Interviewer: The target is a shikimate kinase from a Porticoccaceae bacterium: MDEDLDNIEAKKDSIVLIGMPGAGKTTIAPLLAEKLGWSLIDTDDNIETAACKSCQEIVDQYGYLYFRNLEEKELISINLENHVIATGGSAVYSIAGMSHLKSRSMVIFMQISFEDLLHRKLDMKNRGIASKTGQTFHETYLERQPLYHKYADCTVDCSGKSRDQVLNEILDLIES

The starting nanobody, numbered sequentially, is: EVQLVESGGGLVQAGGSLRLSCVASGITIKGRLMAWYRQPPGNERDWVATIEGSTAAYADSVKGRFTVSRDNAKNTLYLQMNSLEPEDTATYYCWDFGLNIWGQGTLVTVSS

This is the structural model for those sequences.
């Protein structure tokens, strides 16, 4: 009977990308959505639109816990039918948000080494990193790795790989 | 064969200290991303601390009381646990991120 396969397919109606800012979520997610014929959600874009402020402005003005509250509300509200969802780097701090996402999605951790993250010529000063006051970027990275590992159904190591290599690996995981 | 072997667990009174060791074989731990987890009786495995190189991060429940460190010459990861509380009672596991391998665990019991 294919009833279990139909239930599994219904629960896997969406794909969620988790990982550090700069891992490539915002580059890969649109490409993946196009390949699948699915809609794209970027949770940070939705938060910024609703707040009329950048993520960094929200964190600077109101603090990282306030931002995580907005993020949790966004995560819980997401329609999971046929979406590719790019999450912010701090999404994994929300138990309720991640529980909602995992209910119908394959959660993919886009892993990257700390060294490769630093070398990716990204403007880290302009990214909204919701980290604890006084915590260094490396400490934030180390704190989040266990959380990404906890929620991931699959991991793709993005270190030293091109955009196309990462995309093809994700497509292979989905089609397997 | 790569193995992680924890030791140093035991019974200690609240307010006391213990140091756990995780001796690695088959792999050189220098610079690697490694962590300590713990599993309280009847509960899920919880993250405790992570180290990469000389940088470390800690769960809020253990900050200021626990310190993770590494001795590269002995190929050993340590967890220094101070000001122990009964809530720290758990089996403690060493973990290597890159290989996703675990040790067998060492039991810590903190009595009131």
């Amino acid at each position: 009977m294919d009833e279990d396969l139909d239930n599994i397919e219904a629960k896997k109606d969406s794909i969620v990308l988790i990982g550090m800012p700069g891992a490539g979520k915002t580059t890969i997610a649109p490409l993946l959505a196009e390949k699948l014929g699915w809609s794209l959600i970027d949770t940070d874009d939705n938060i910024e639109t609703a707040a009329c402020k950048s993520c960094q402005e929200i964190v600077d003005q109101y603090g990282y816990l306030y931002f995580r509250n907005l993020e949790e509300k966004e995560l819980i509200s997401i329609n999971l039918e046929n979406h590719v969802i790019a999450t912010g780097g701090s999404a994994v701090y929300s138990i309720a948000g991640m529980s909602h996402l995992k209910s119908r999605s394959m959660v993919i951790f886009m892993q990257i080494s700390f060294e490769d993250l630093l070398h990716r010529k990204l403007d880290m000063k302009n990214r909204g990193i919701a980290s604890k006051t006084g915590q260094t970027f490396h400490e934030t990275y180390l704190e989040r790795q266990p959380l990404y590992h906890k929620y991931a159904d699959c991991t793709v190591d993005c270190s030293g790989k091109s955009r196309d290599q990462v995309l093809n690996e994700i497509l292979d995981l989905i089609e397997s | 064969e790569v193995q992680l072997v924890e030791s140093g667990g035991g019974l200690v009174q609240a307010g006391g200290s213990l140091r756990l060791s995780c001796v690695a074989s088959g792999i050189t731990i220098k610079g690697r991303l490694m962590a300590w987890y713990r599993q309280p009786p009847g509960n899920e495995r919880d993250w405790v601390a992570t180290i990469e190189g000389s940088t470390a991060a800690y769960a809020d429940s253990v900050k200021g009381r626990f310190t993770v460190s590494r001795d590269n010459a002995k190929n050993t990861l340590y967890l220094q646990m101070n000001s122990l509380e009964p809530e720290d009672t758990a089996t403690y596991y060493c973990w290597d991120f890159g290989l996703n391998i675990w040790g067998q665990g060492t039991l810590v019991t903190v009595s009131s």

Designer: Every structure and outcome here is computed, and none has been confirmed by experiment.

Interviewer: What happens with aspartate in place of Glu52 and tyrosine in place of Thr55, in the binder's CDR2?

Designer: Both original residues hydrogen-bond to the target's His138 and touch its Leu142, and Thr55 also meets Glu139. Predicted affinity is far lower, with no reliable binding position. Aspartate may fall short of the histidine, or tyrosine may crowd it.

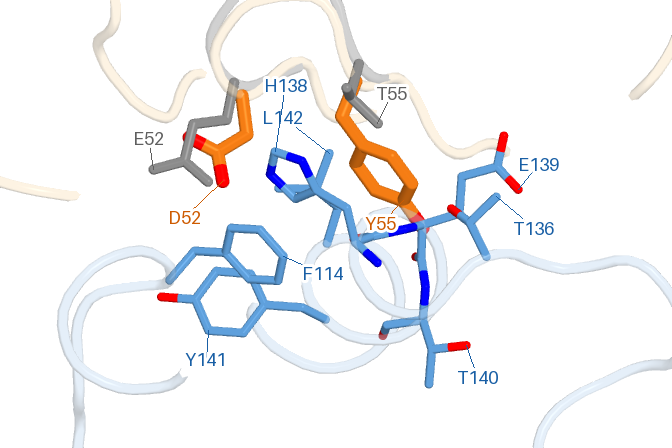
Aspartate 52 and tyrosine 55, overlaid on the template's pose near His138 and Leu142, with old side chains gray, new ones orange and target residues blue. Each close-up shows one of several predicted models, with close polar atoms joined by dashes; the description keeps to bonds found in a majority of the models.

Interviewer: And tyrosine in place of Leu33, in CDR1?

Designer: Leu33 rests against the target's Leu142. This mutant underperforms badly in silico and has no trustworthy placement. The ring probably needs more room than this spot offers.

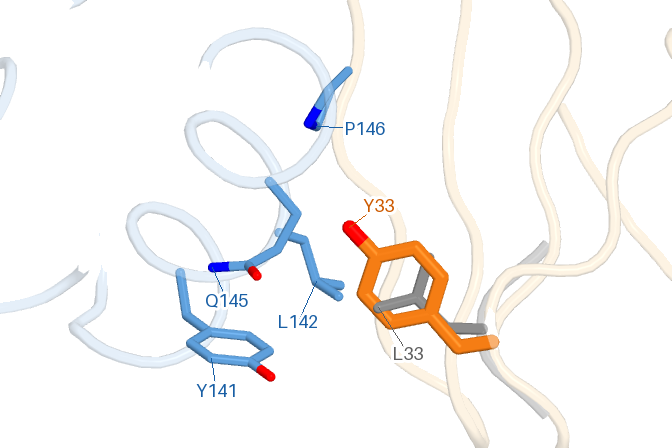
Tyrosine 33 beside the target's Tyr141 and Leu142.

Interviewer: What about phenylalanine in place of Leu33, with methionine in place of Ala57 in CDR2?

Designer: Both originals touch the target's Leu142, and Ala57 also reaches Glu143. The predicted loss is large, and the binding mode uncertain. Either larger side chain could hold the surfaces apart.

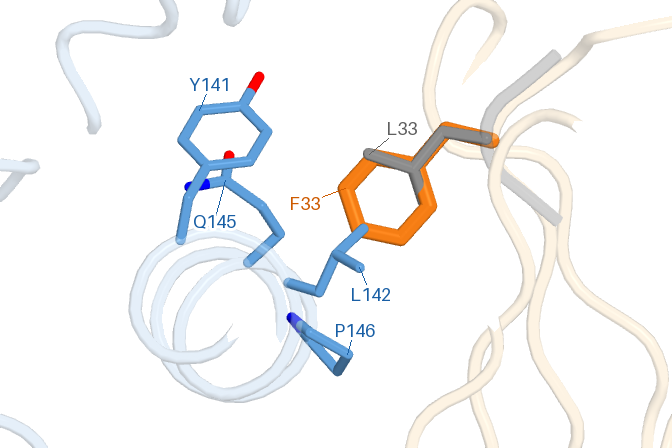
Phenylalanine 33 near the target's Leu142 and Gln145.

Interviewer: Suppose we go smaller, with valine in place of Leu33 and serine in place of Thr55?

Designer: Both template residues contact the target's Leu142, and Thr55 bonds to His138. The pair is expected to hurt greatly, leaving no convincing complex. Serine keeps the hydroxyl, but each replacement removes a carbon that may matter for packing.

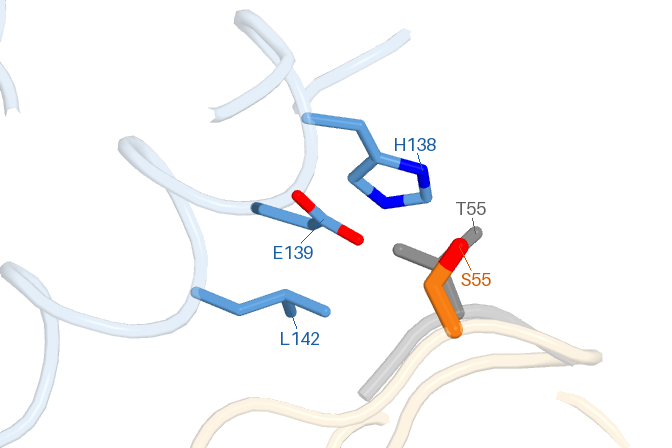
Serine 55 with the target's His138, Glu139 and Leu142.

Interviewer: How about alanine in place of Thr50 in CDR2, and tyrosine in place of Phe97 in CDR3?

Designer: Thr50 touches the target's Leu142, while Phe97 lies against Phe109 and Gln111 on a target strand. This is expected to be a much weaker binder, with no settled orientation. Lost contact at 50 or an awkward hydroxyl at 97 could be responsible.

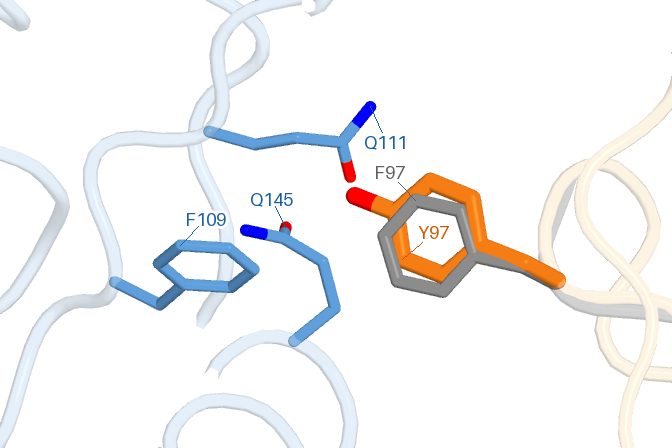
Tyrosine 97, overlaid on the template's pose near the target's Phe109 and Gln111.

Interviewer: What of leucine in place of Ile51 and aspartate in place of Thr55, both in CDR2?

Designer: Ile51 has no consistent target contact, whereas Thr55 meets the target's His138, Glu139 and Leu142. Predicted affinity is much lower, and the docking unreliable. Aspartate may be repelled by Glu139, though leucine could also disturb the loop.

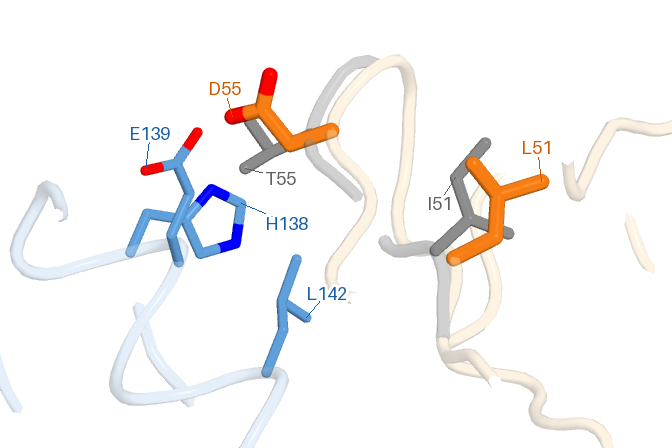
Leucine 51 and aspartate 55, with the target's His138 and Glu139.

Interviewer: And serine in place of Leu33, with asparagine in place of Thr55?

Designer: The originals share the target's Leu142, with Thr55 also bonded to His138. In silico the mutant underperforms severely and finds no dependable position. Both replacements give up nonpolar surface, which that leucine probably needs.

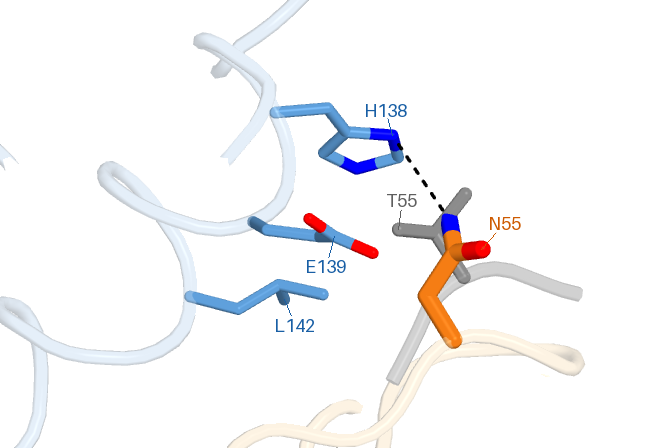
Asparagine 55 beside the target's His138 and Leu142.

Interviewer: What does tryptophan in place of Ala57 do alone?

Designer: The alanine sits against the target's Leu142 and Glu143. A large loss is predicted, with no credible arrangement of the complex. The space presumably fits a methyl group far better than a double ring.

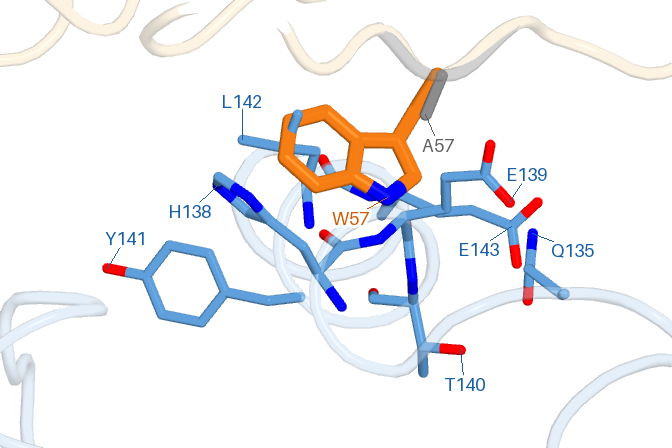
Tryptophan 57, overlaid on the template's pose near the target's Leu142 and Glu143.

Interviewer: Take arginine in place of Leu33, with threonine in place of Asn100 in CDR3.

Designer: Leu33 contacts the target's Leu142, and Asn100 only grazes His149. Together the replacements are expected to hurt badly, and the placement is doubtful. I suspect the long, charged arginine in a nonpolar contact, but it isn't tested alone.

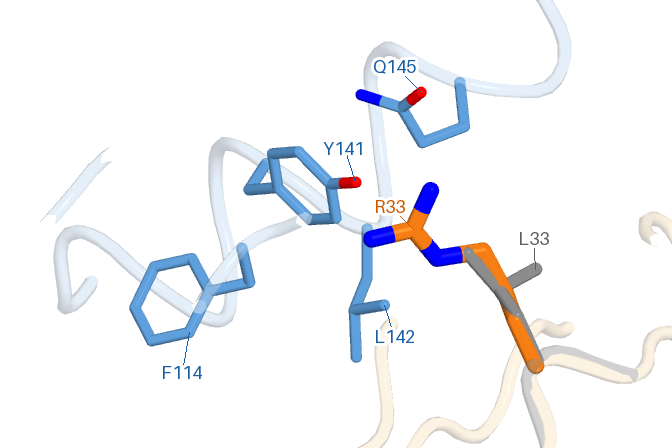
Arginine 33, overlaid on the template's pose near the target's Tyr141 and Leu142.

Interviewer: What about phenylalanine in place of Leu33 and leucine in place of Thr50?

Designer: Again, both originals lean on the target's Leu142. The mutant is expected to be a far weaker binder, without a clear binding mode. Extra hydrophobic bulk may simply overfill this area.

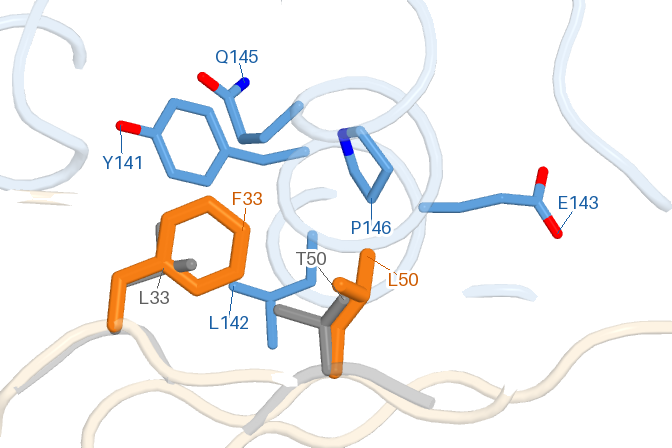
Phenylalanine 33 and leucine 50, overlaid on the template's pose around the target's Leu142.

Interviewer: And aspartate in place of both Thr55 and Asn100?

Designer: Thr55 touches the target's His138, Glu139 and Leu142, while Asn100 brushes His149. Predicted affinity is sharply lower, and no placement is convincing. Both mutants with Asp55 fare alike, consistent with a poor fit beside the acidic Glu139, though neither isolates it.

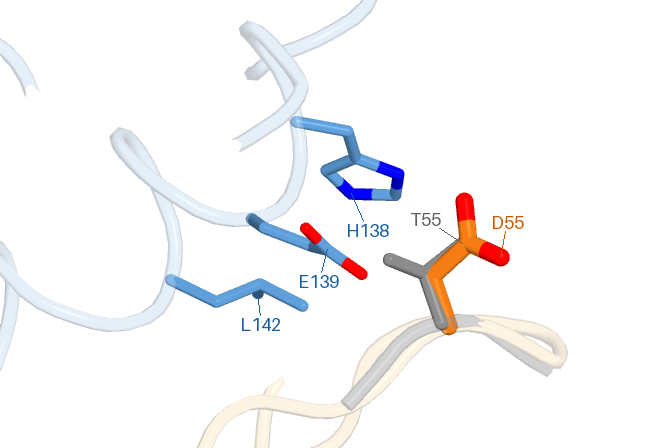
Aspartate 55 near the target's His138 and Glu139.

Interviewer: How about asparagine in place of Thr50 and glutamate in place of Ser54, in CDR2?

Designer: Thr50 lies against the target's Leu142, and Ser54 makes no lasting contact. This mutant outperforms in silico and becomes the template. Asn50 still touches Leu142 and adds a hydrogen bond to its backbone. Glu54 has no regular partner, and the binder's Phe97 loses the target's Phe109. The new bond is a plausible explanation, but the two replacements can't be separated.

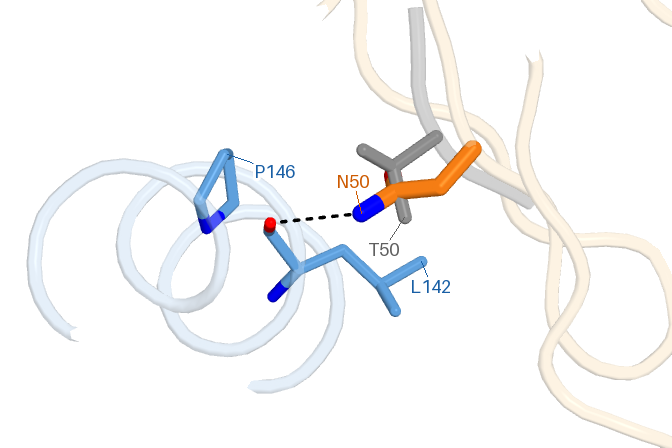
Asparagine 50 with the target's Leu142 and Pro146.

Interviewer: On that template, what does tyrosine in place of Ala56 do?

Designer: This CDR2 alanine only skims the target's Glu139 and Leu142. The result is a predicted loss, so the alanine stays. Tyrosine makes just a glancing contact with Leu142, while the binder's Phe97 regains Phe109. Those contacts don't explain the decline.

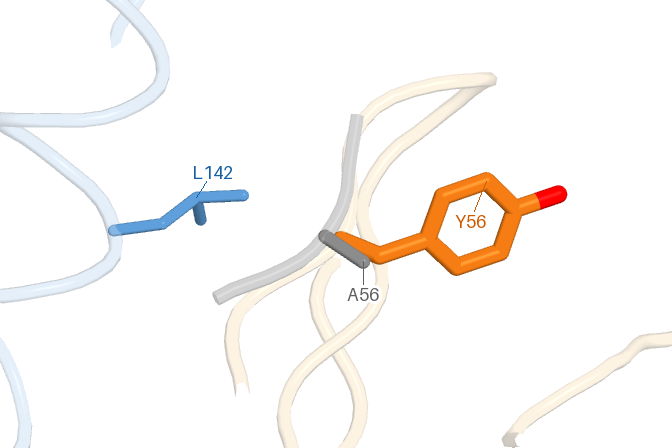
Tyrosine 56 near the target's Leu142.

Interviewer: And isoleucine in place of Thr55, with glycine in place of Ala56?

Designer: Thr55 hydrogen-bonds to the target's His138, and Ala56 lightly touches Glu139 and Leu142. The mutant underperforms by a wide margin in silico, with no reliable docking. Isoleucine lacks the hydroxyl, and glycine may loosen the loop.

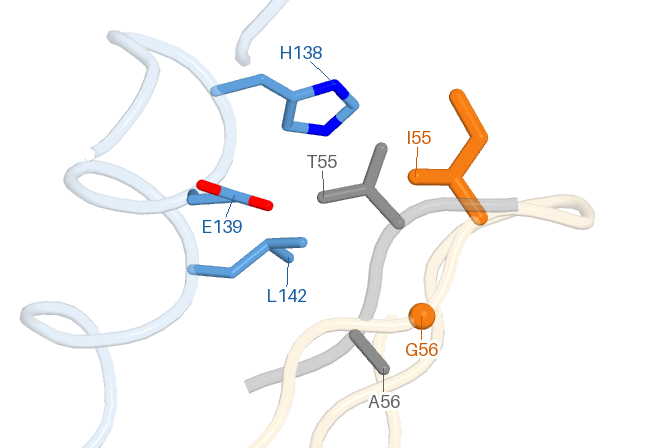
Isoleucine 55 and glycine 56 beside the target's His138, Glu139 and Leu142.

Interviewer: What about glycine in place of Asn50 and glutamine in place of Glu52?

Designer: Asn50 bonds to the backbone of the target's Leu142, while Glu52 bonds to His138 and touches Leu142. Much weaker binding is expected, and the orientation is unresolved. Glycine removes the side chain that makes the backbone bond. Glutamine can still hydrogen-bond, so its share is unclear.

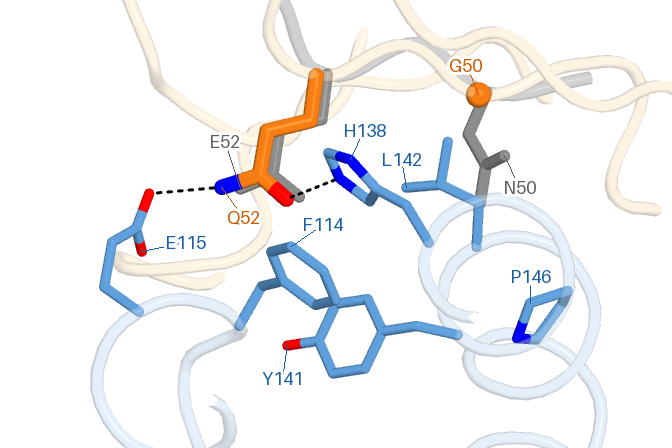
Glycine 50 and glutamine 52 near the target's His138 and Leu142.

Interviewer: What happens with glutamine in place of Phe97?

Designer: In this template, Phe97 rests on the target's Gln111. The replacement is expected to help, and it carries forward. Gln97 forms a hydrogen bond to the target's His149. A flexible amide probably suits these polar surroundings better than an aromatic ring.

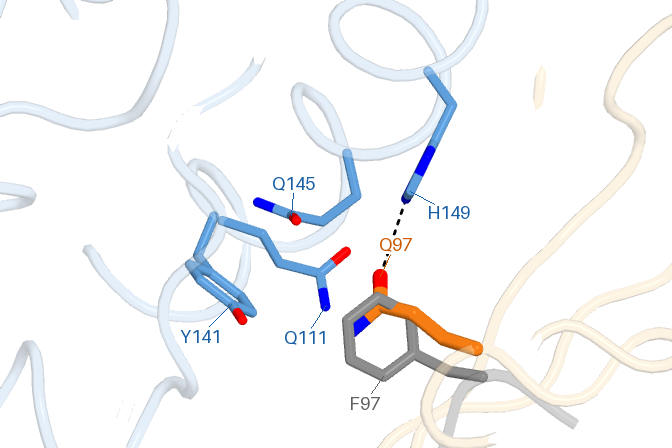
Glutamine 97 among the target's Gln111, Gln145 and His149.

Interviewer: And histidine in place of Glu52, with phenylalanine in place of Trp95 in CDR3?

Designer: Glu52 bonds to the target's His138 and touches Leu142, while Trp95 lies against His149. Predicted affinity is higher, making this the template. His52 keeps those contacts, meets the target's Phe114 and hydrogen-bonds to Glu115. Phe95 stays against His149.

Elsewhere, the binder's Leu33 reaches the target's Tyr141, Gln97 now bonds to Gln111 and Gln145, and the binder's Lys63 no longer sits near the like-charged target Lys132. Histidine may suit this spot because its ring both packs and donates a hydrogen bond to an acid, but Phe95 could contribute too.

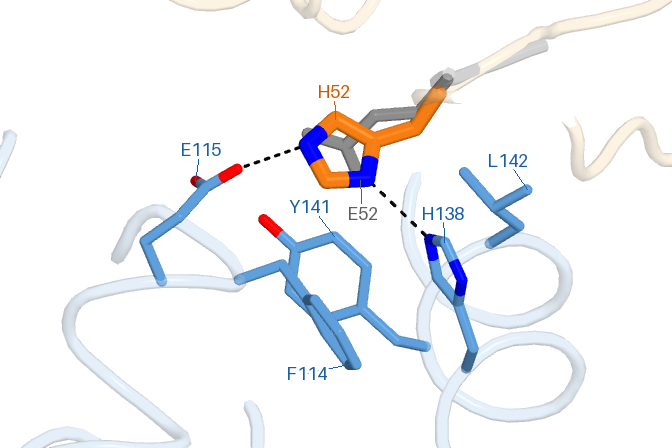
Histidine 52 with the target's Phe114, Glu115 and His138.

Interviewer: Which design comes out best overall?

Designer: That one, carrying Asn50, His52, Glu54, Phe95 and Gln97: EVQLVESGGGLVQAGGSLRLSCVASGITIKGRLMAWYRQPPGNERDWVANIHGETAAYADSVKGRFTVSRDNAKNTLYLQMNSLEPEDTATYYCFDQGLNIWGQGTLVTVSS

Its predicted binding is far better than the starting nanobody's, although confidence in the modelled interface is only moderate.

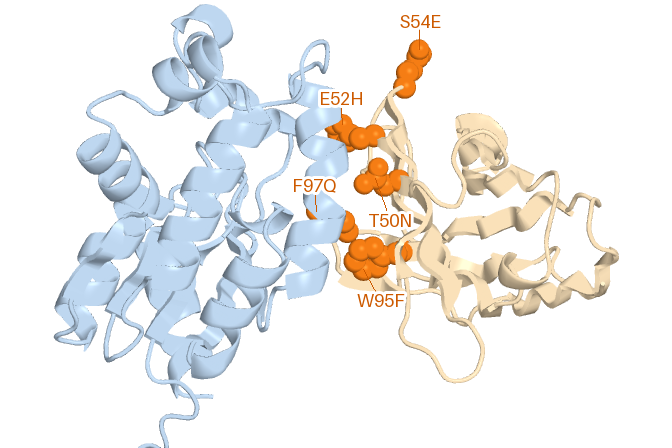
The whole final complex, with the target pale blue, the binder pale orange and side chains that differ from the start as orange spheres.

Interviewer: So what does this target want from a binder?

Designer: The predictions favor a close fit around the target's helical Leu142, using modestly sized binder residues: leucine at 33, asparagine at 50 to bond with the target's backbone, and threonine at 55 to pack and bond with His138. They also favor histidine at 52, facing the target's Phe114, Glu115 and His138, and glutamine at 97, between its Gln111 and Gln145. The binder's Phe95 and framework Trp47 cover the target's His149 and Pro146, respectively.

They argue against large rings at binder positions 33, 56 and 57, where single replacements each bring a predicted loss. Shrinking residue 33 or 50, or replacing Thr55, also looks unfavorable, though that evidence comes only from paired replacements.